Mutations in a nanobody designed against a DUF3240 domain-containing protein

Target, a DUF3240 domain-containing protein: MSSTRHNACLKLILPSALEEQVIDHLLRHPEGVGPFLAYRADGHGRPGSIASSGEQVRGRAARVVVEIQLDAGRAPALVAGLKAELPNADIAWWLTPLMDSGDFS

Starting nanobody, numbered sequentially along the chain: QVQLVESGGGLVQAGGSLRLSCAASGSSFNIYLAGWYRQAPGKQRELVAAITKGGNIQYADSVKGRFTISRDNAKNTVYLQMNSLKPGDTAVYYCNLFLKRGDIFEPYWGQGTQVTVSS

Backbone model:
């Protein structure tokens, strides 16, 4: 059987207001993009953290994390394209190797 | 296994119409994102039309007003209605679907269907 083409995971951390625009970008540039997952992280939902003083401020910008399996060679162009479309957006990203992947199907 | 079945391409006179279909077969899943792309010989693949889960639709400028993308979630099918066809629309048309399987959005590409518009 052929080997997987996806050897990297790109993680994007973005304001929830930008979720639709980022996903629309993936639709317009789908080549080399593999499976992805999007989930929320908000002001009292930071993984592994506890809100200080119990005073949760309503209206904090919620975050969305998008994890994309992709070809590592495609990642720089995808990041550059997102940055060009969303200059100065409050988006963090990092790229990690993906040693293996699969499902139980 | 998920399989995509594209249909509806062929040869048509300029000014005519075609309706492309892209159906996903397999177990239960929902189309989350869908798009149609085309590639003419010697050119780069370009987006023709896309529709998101939220119902946002995008069209390439060259097809606005002539092409309509739609989806039938009950049939797991995406359509591209192509009206007022021009010779410049001649290309291989590919569908791309992102299907939600549990919590993962997985991309699937069709094999492509030829559309040829003659004068």

Nothing here was measured; all structures and outcomes are computed predictions.

Round 1. The binder received T to S at position 52, D to S at position 103 and F to N at position 105. T52 had grazed target D24 and L27, D103 had grazed target L37, and F105 had packed against target F36, their backbones hydrogen-bonded. The variant seemed, by prediction, to bind about as strongly as the starting design, which remained the baseline. N105 kept both contacts and added a hydrogen bond to the F36 backbone, while binder R45 lost its salt bridge to target E31. Gains and losses may have cancelled.

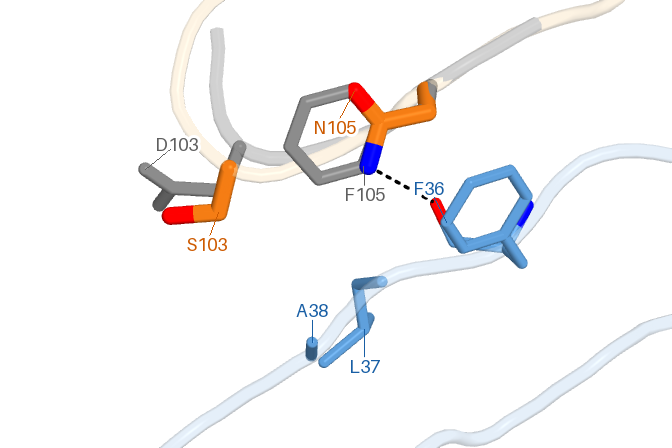
F to N at position 105 and D to S at position 103, with old side chains gray, new ones orange, and target F36, L37 and A38 blue. Dashes in these pictures mark polar contacts in a single prediction; the text follows the consensus of the predictions, so the two can differ.

Round 2. CDR3 received F to W at position 98 and F to Y at position 105. F98 had rested against target L27, V33 and F36, and F105 against F36. Predicted affinity was far higher, and the variant became the baseline. W98 kept the old contacts, reached target P30 and hydrogen-bonded to the L27 backbone, a bond that binder Y37 lost. Y105 additionally reached target I23. Both larger side chains probably covered this hydrophobic patch better, and the indole offered a donor that phenylalanine lacks, but their contributions were not separated.

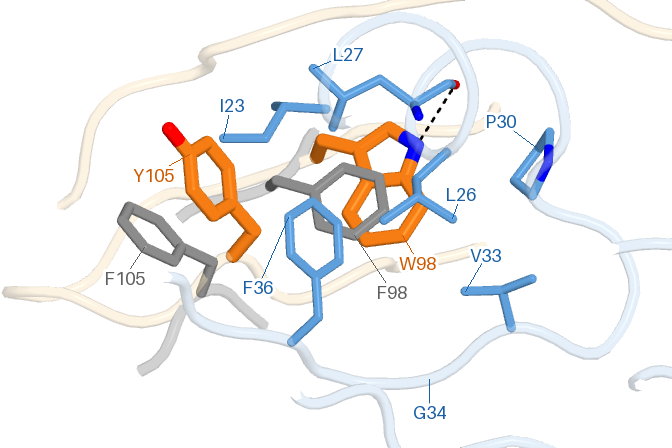
F to W at position 98 and F to Y at position 105, with target I23, L27, P30, V33 and F36.

Round 3. The mutations were Q to W at position 58, W to L at position 98 and I to K at position 104. W98 had contacted target L27, P30, V33 and F36, whereas Q58 had only brushed target R28, and I104 target P35 to L37. The modelled association was far weaker than the baseline's, and the variant was discarded. No reliable pose emerged, possibly because leucine lacks the indole's breadth and hydrogen-bond donor.

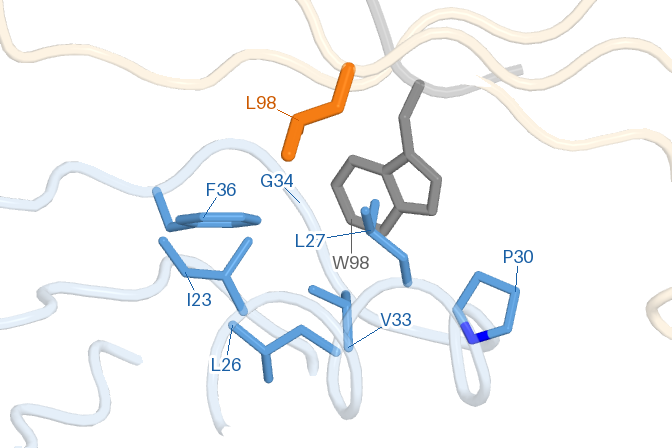
W to L at position 98, with target L27, P30, V33 and F36.

Round 4. Y to F at position 32, in CDR1, accompanied Y to L at position 105. Y32 had leaned on target L27, and Y105 on target I23 and F36. The variant was predicted to bind far less strongly, and the baseline stood. It could not be placed with confidence, so loss of the ring at 105 is only a tentative explanation.

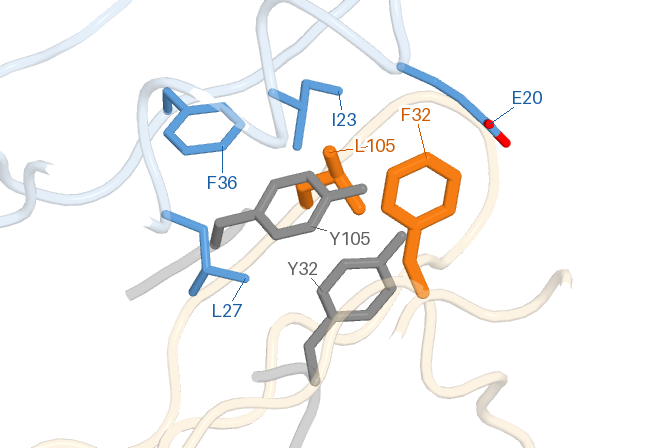
Y to L at position 105 and Y to F at position 32, with target I23, L27 and F36.

Round 5. CDR3 received W to I at position 98, Y to D at position 105 and P to F at position 107. The two aromatics had covered target I23, L27, P30, V33 and F36, and P107 had lain against target G34 and P35. Computed affinity was far lower, and the baseline was kept. The binding geometry was uncertain; removing both aromatics and placing a charge by a hydrophobic surface were plausible causes.

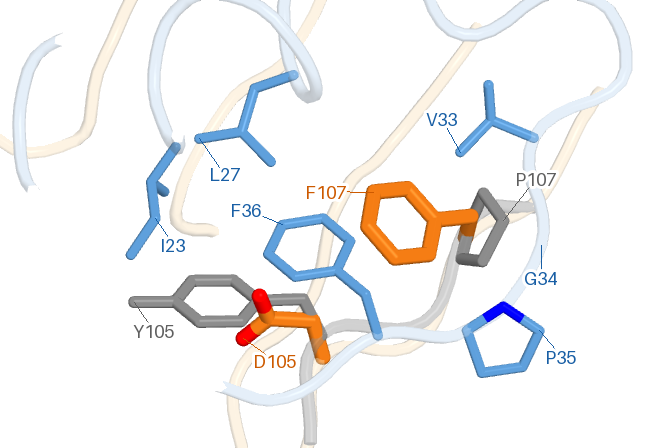
Y to D at position 105 and P to F at position 107, overlaid on the earlier design's pose, with target I23, G34, P35 and F36.

Round 6. The binder received Y to W at position 32, Y to L at position 105 and E to Q at position 106. On the target, Y32 had touched L27, Y105 had touched I23 and F36, and E106 had touched P35. The modelled interaction was far weaker, leaving the baseline unchanged. No dependable pose was found, as in round 4, which cast suspicion on the shared L105, although both variants also lacked Y32.

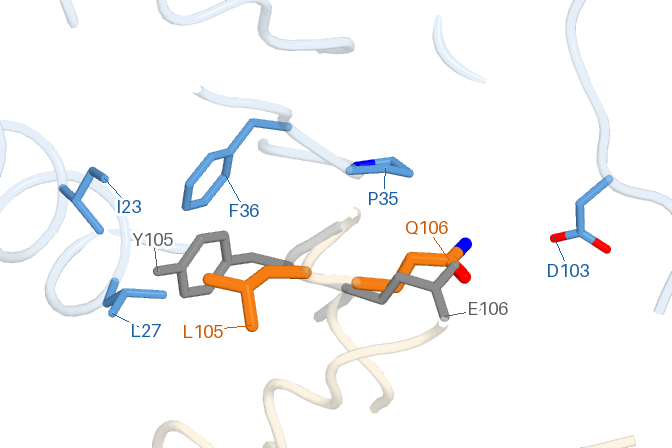
Y to L at position 105 and E to Q at position 106, with target I23, P35 and F36.

Round 7. Y to L at position 32 and Y to S at position 105 replaced rings that had met target L27 and target I23 and F36, respectively. The variant seemed, in the prediction, to bind less strongly than the baseline and was dropped. L32 only skimmed L27. S105 retained the packing and backbone bond with F36 but missed I23, suggesting that backbone pairing could not replace hydrophobic coverage.

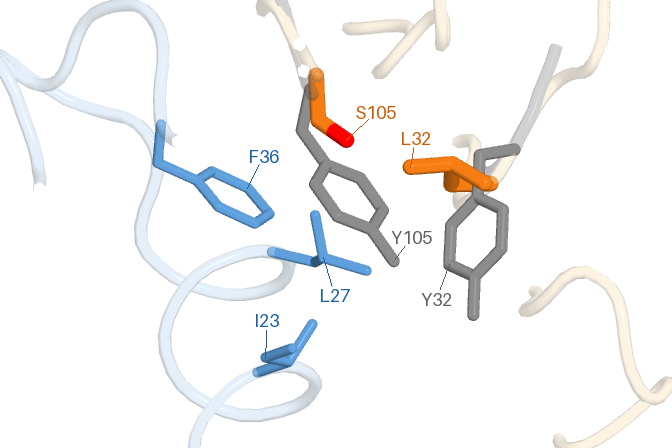
Y to S at position 105 and Y to L at position 32, with target I23, L27 and F36.

Round 8. The mutations were I to Y at position 104 and Y to L at position 105. I104 had grazed target P35 to L37, and Y105 had spanned target I23 and F36. Predicted affinity was far lower, so the baseline stayed. Y104 settled against P35 and L37, while L105 held F36 but lost I23. The added packing apparently did not compensate.

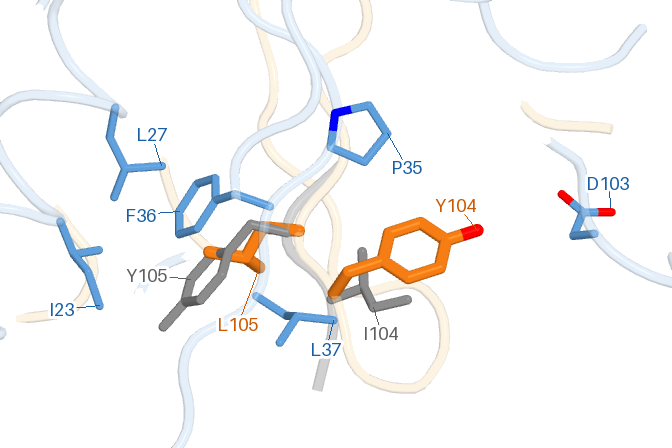
Y to L at position 105 and I to Y at position 104, with target I23, P35, F36 and L37.

Round 9. CDR3 received Y to N at position 105, E to D at position 106 and P to Q at position 107. This stretch had contacted target I23 and G34 to F36. The computed association was far weaker than the baseline's, and the variant was set aside. N105 and Q107 added hydrogen bonds to the target backbone, at F36 and at P30 and V33, respectively. However, the pose shifted, and the I23 contact and the bond from binder W98 to target L27 disappeared, probably outweighing those gains.

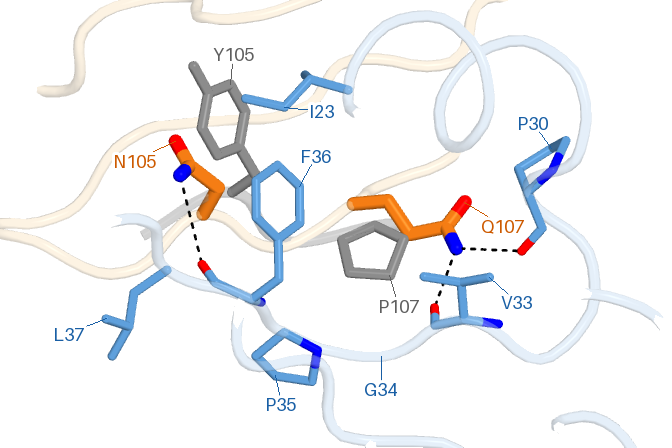
Y to N at position 105 and P to Q at position 107, with target I23, P30, V33 and F36.

Round 10. The binder received L to R at position 33, T to D at position 52 and D to R at position 103. L33 had packed against target L27, T52 had lacked a persistent contact, and D103 had brushed target F36 and L37. The variant was predicted to bind more strongly and became the baseline. R33 lay against both target L27 and R28, D52 stayed free, and R103 remained peripheral. Arginine's long chain may have added packing despite the like charge of R28, but the contacts did not clearly explain the gain.

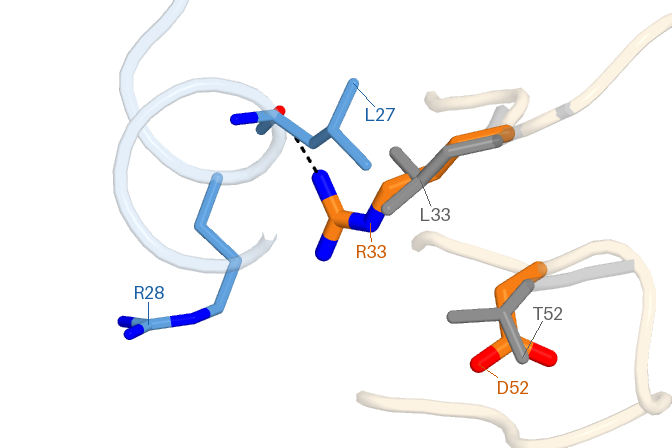
L to R at position 33 and T to D at position 52, with target L27 and R28.

Round 11. The mutations were N to S at position 96, R to Y at position 103 and Y to N at position 105. N96 had rested on target P30, R103 had skimmed target F36 to A38, and Y105 had covered target I23 and F36. Expected affinity was far lower, and the baseline was retained. S96 scarcely reached P30 and N105 missed I23, so the shorter side chains probably left hydrophobic surface uncovered.

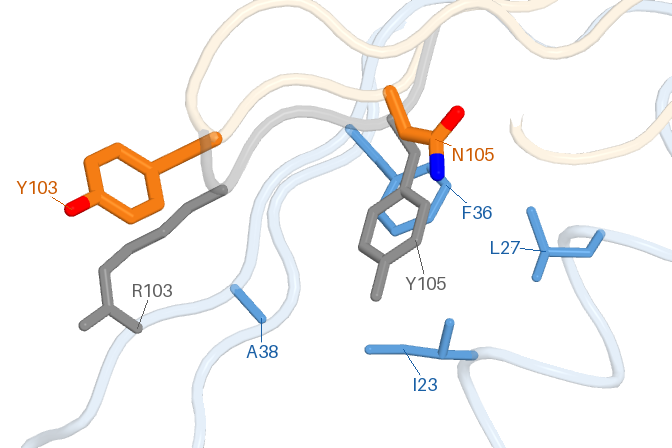
Y to N at position 105 and R to Y at position 103, with target I23, F36 and A38.

Round 12. The binder received Y to A at position 32, Q to D at position 58 and P to N at position 107. Y32 had leaned on target L27, Q58 had grazed target R28, and P107 had lain against target G34 and P35. The modelled interaction was stronger, and the variant became the baseline. N107 hydrogen-bonded to the backbone of target P30 and V33, and binder Y105 gained packing on L27, which A32 hardly touched. D58 made no lasting contact. Polar bonds from 107 may have paid off here, unlike in round 9, because the contacts of W98 and Y105 survived.

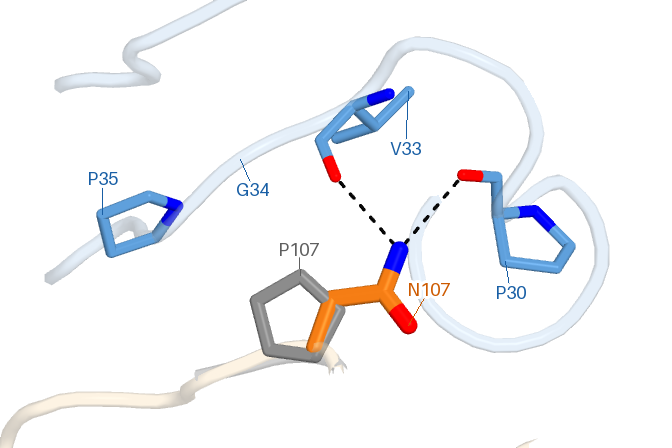
P to N at position 107, with target P30, V33, G34 and P35.

Round 13. The mutations were A to F at position 32, R to Y at position 33 and R to W at position 103. A32 had brushed target L27, R33 had lain against target L27 and R28, and R103 had skimmed target F36 to A38. The variant appeared, as modelled, to bind far less strongly than the baseline and was discarded. F32 and Y33 both contacted L27, but binder Y105 lost target I23 and L27, and N107 lost its bond to target P30. The CDR1 rings may have crowded CDR3.

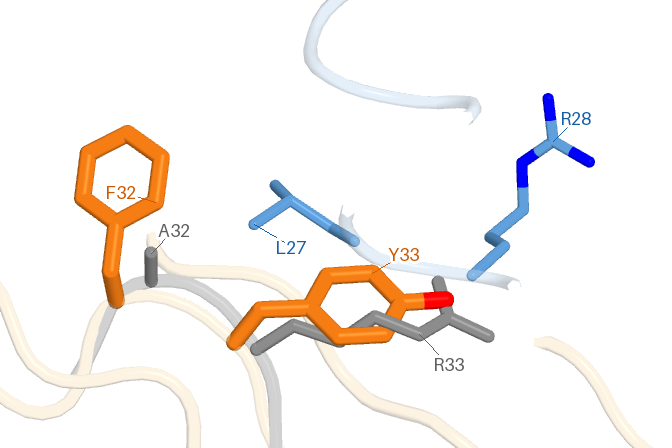
R to Y at position 33 and A to F at position 32, with target L27 and R28.

Round 14. CDR3 received W to K at position 98, I to K at position 104 and Y to S at position 108. W98 had engaged target L27, P30, V33 and F36, I104 had grazed target P35 to L37, and Y108 had made no stable contact. Predicted affinity was far lower, and the baseline stood. No reliable pose was obtained, but a charged lysine seemed ill suited to the tryptophan's nonpolar site.

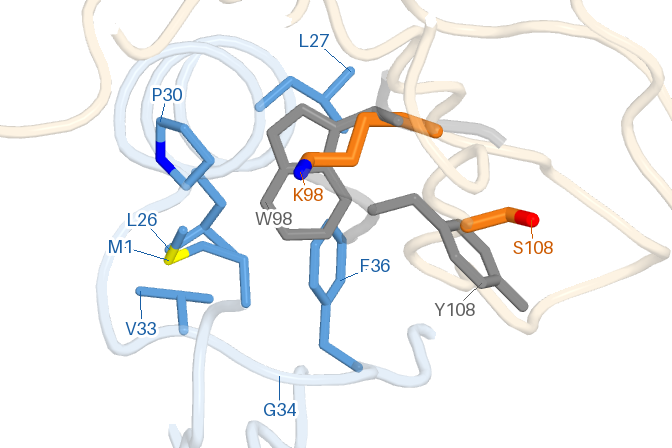
W to K at position 98 and Y to S at position 108, with target L27, P30, V33 and F36.

Round 15. Y to V at position 105 accompanied Y to F at position 108. Y105 had covered target I23, L27 and F36, whereas Y108 had lacked a regular partner. The computed association was weaker, so the baseline was kept. V105 preserved only the F36 packing and backbone bond, and F108 stayed unengaged, making valine's shorter reach the likelier cause.

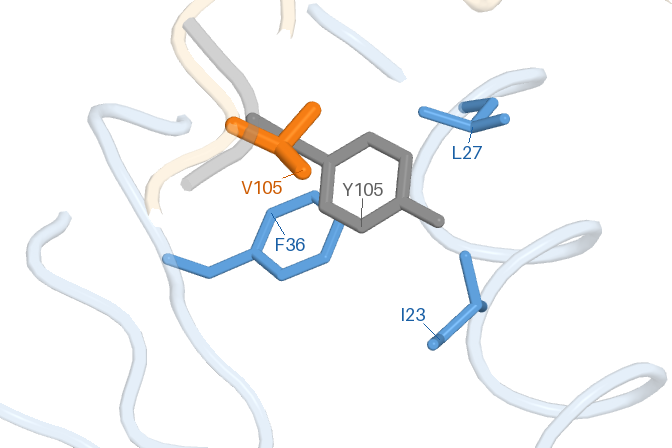
Y to V at position 105, with target I23, L27 and F36.

Round 16. The binder received R to Y at position 33, I to Y at position 104 and Y to F at position 105. R33 had contacted target L27 and R28, I104 had brushed target P35 to L37, and Y105 had spanned target I23, L27 and F36. The variant was predicted to bind far less strongly than the baseline and was dropped. Y33 kept both partners, Y104 packed against P35 and L37, and binder R103 hydrogen-bonded to target A38. F105 lost L27, and binder E106 approached the like-charged target D103. These changes did not readily explain so large a decline.

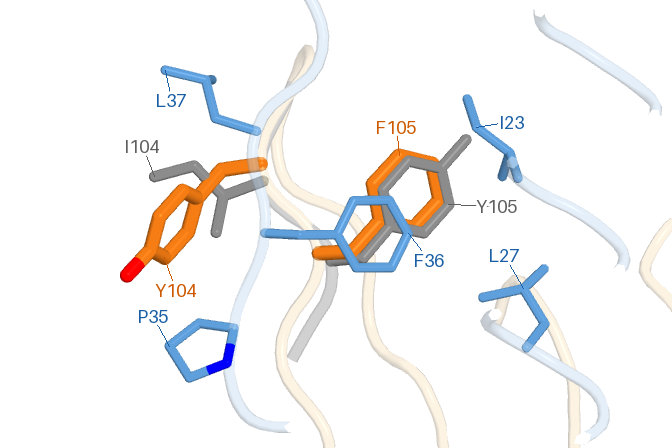
Y to F at position 105 and I to Y at position 104, with target I23, L27, P35, F36 and L37.

Round 17. The mutations were A to T at position 32 and Y to D at position 105. A32 had grazed target L27, and Y105 had covered target I23, L27 and F36. Expected affinity was far lower, leaving the baseline unchanged. T32 remained marginal, and D105 held only F36. Lost packing and the cost of desolvating a carboxylate probably contributed.

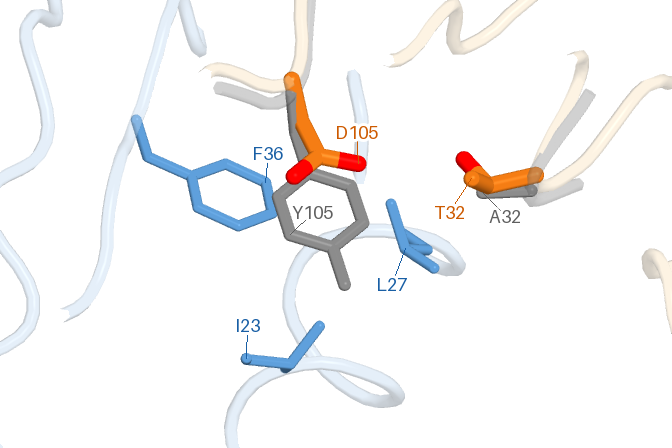
Y to D at position 105 and A to T at position 32, with target I23, L27 and F36.

The best design combined the mutations of rounds 2, 10 and 12 and was predicted to bind far more strongly than the starting nanobody, with a confidently modelled interface.

Final nanobody: QVQLVESGGGLVQAGGSLRLSCAASGSSFNIARAGWYRQAPGKQRELVAAIDKGGNIDYADSVKGRFTISRDNAKNTVYLQMNSLKPGDTAVYYCNLWLKRGRIYENYWGQGTQVTVSS

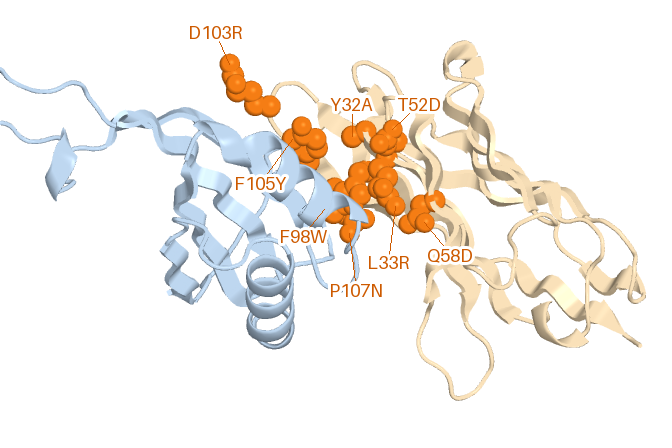
The whole final complex, with the target pale blue, the binder pale orange and side chains that differ from the start as orange spheres.

The predictions favor two CDR3 aromatics on the target's hydrophobic patch. Tryptophan at 98 covered target L27, P30, V33 and F36 and hydrogen-bonded to the L27 backbone. Tyrosine at 105 covered target I23, L27 and F36 while pairing with the F36 backbone. Every variant that replaced either had lower predicted affinity, although each also carried other mutations. Around this core, the predictions favor a small residue at 32, arginine at 33 against target L27 and R28, and asparagine at 107 bonded to the backbone of target P30 and V33, though none was tested alone. Binder Y37, N96 and W109 completed the packing around target P30, and binder R45 formed a salt bridge with target E31. The predictions argue against smaller or charged side chains at 98 and 105, against paired aromatics at 32 and 33, and against gaining peripheral packing or hydrogen bonds at the expense of the aromatic core.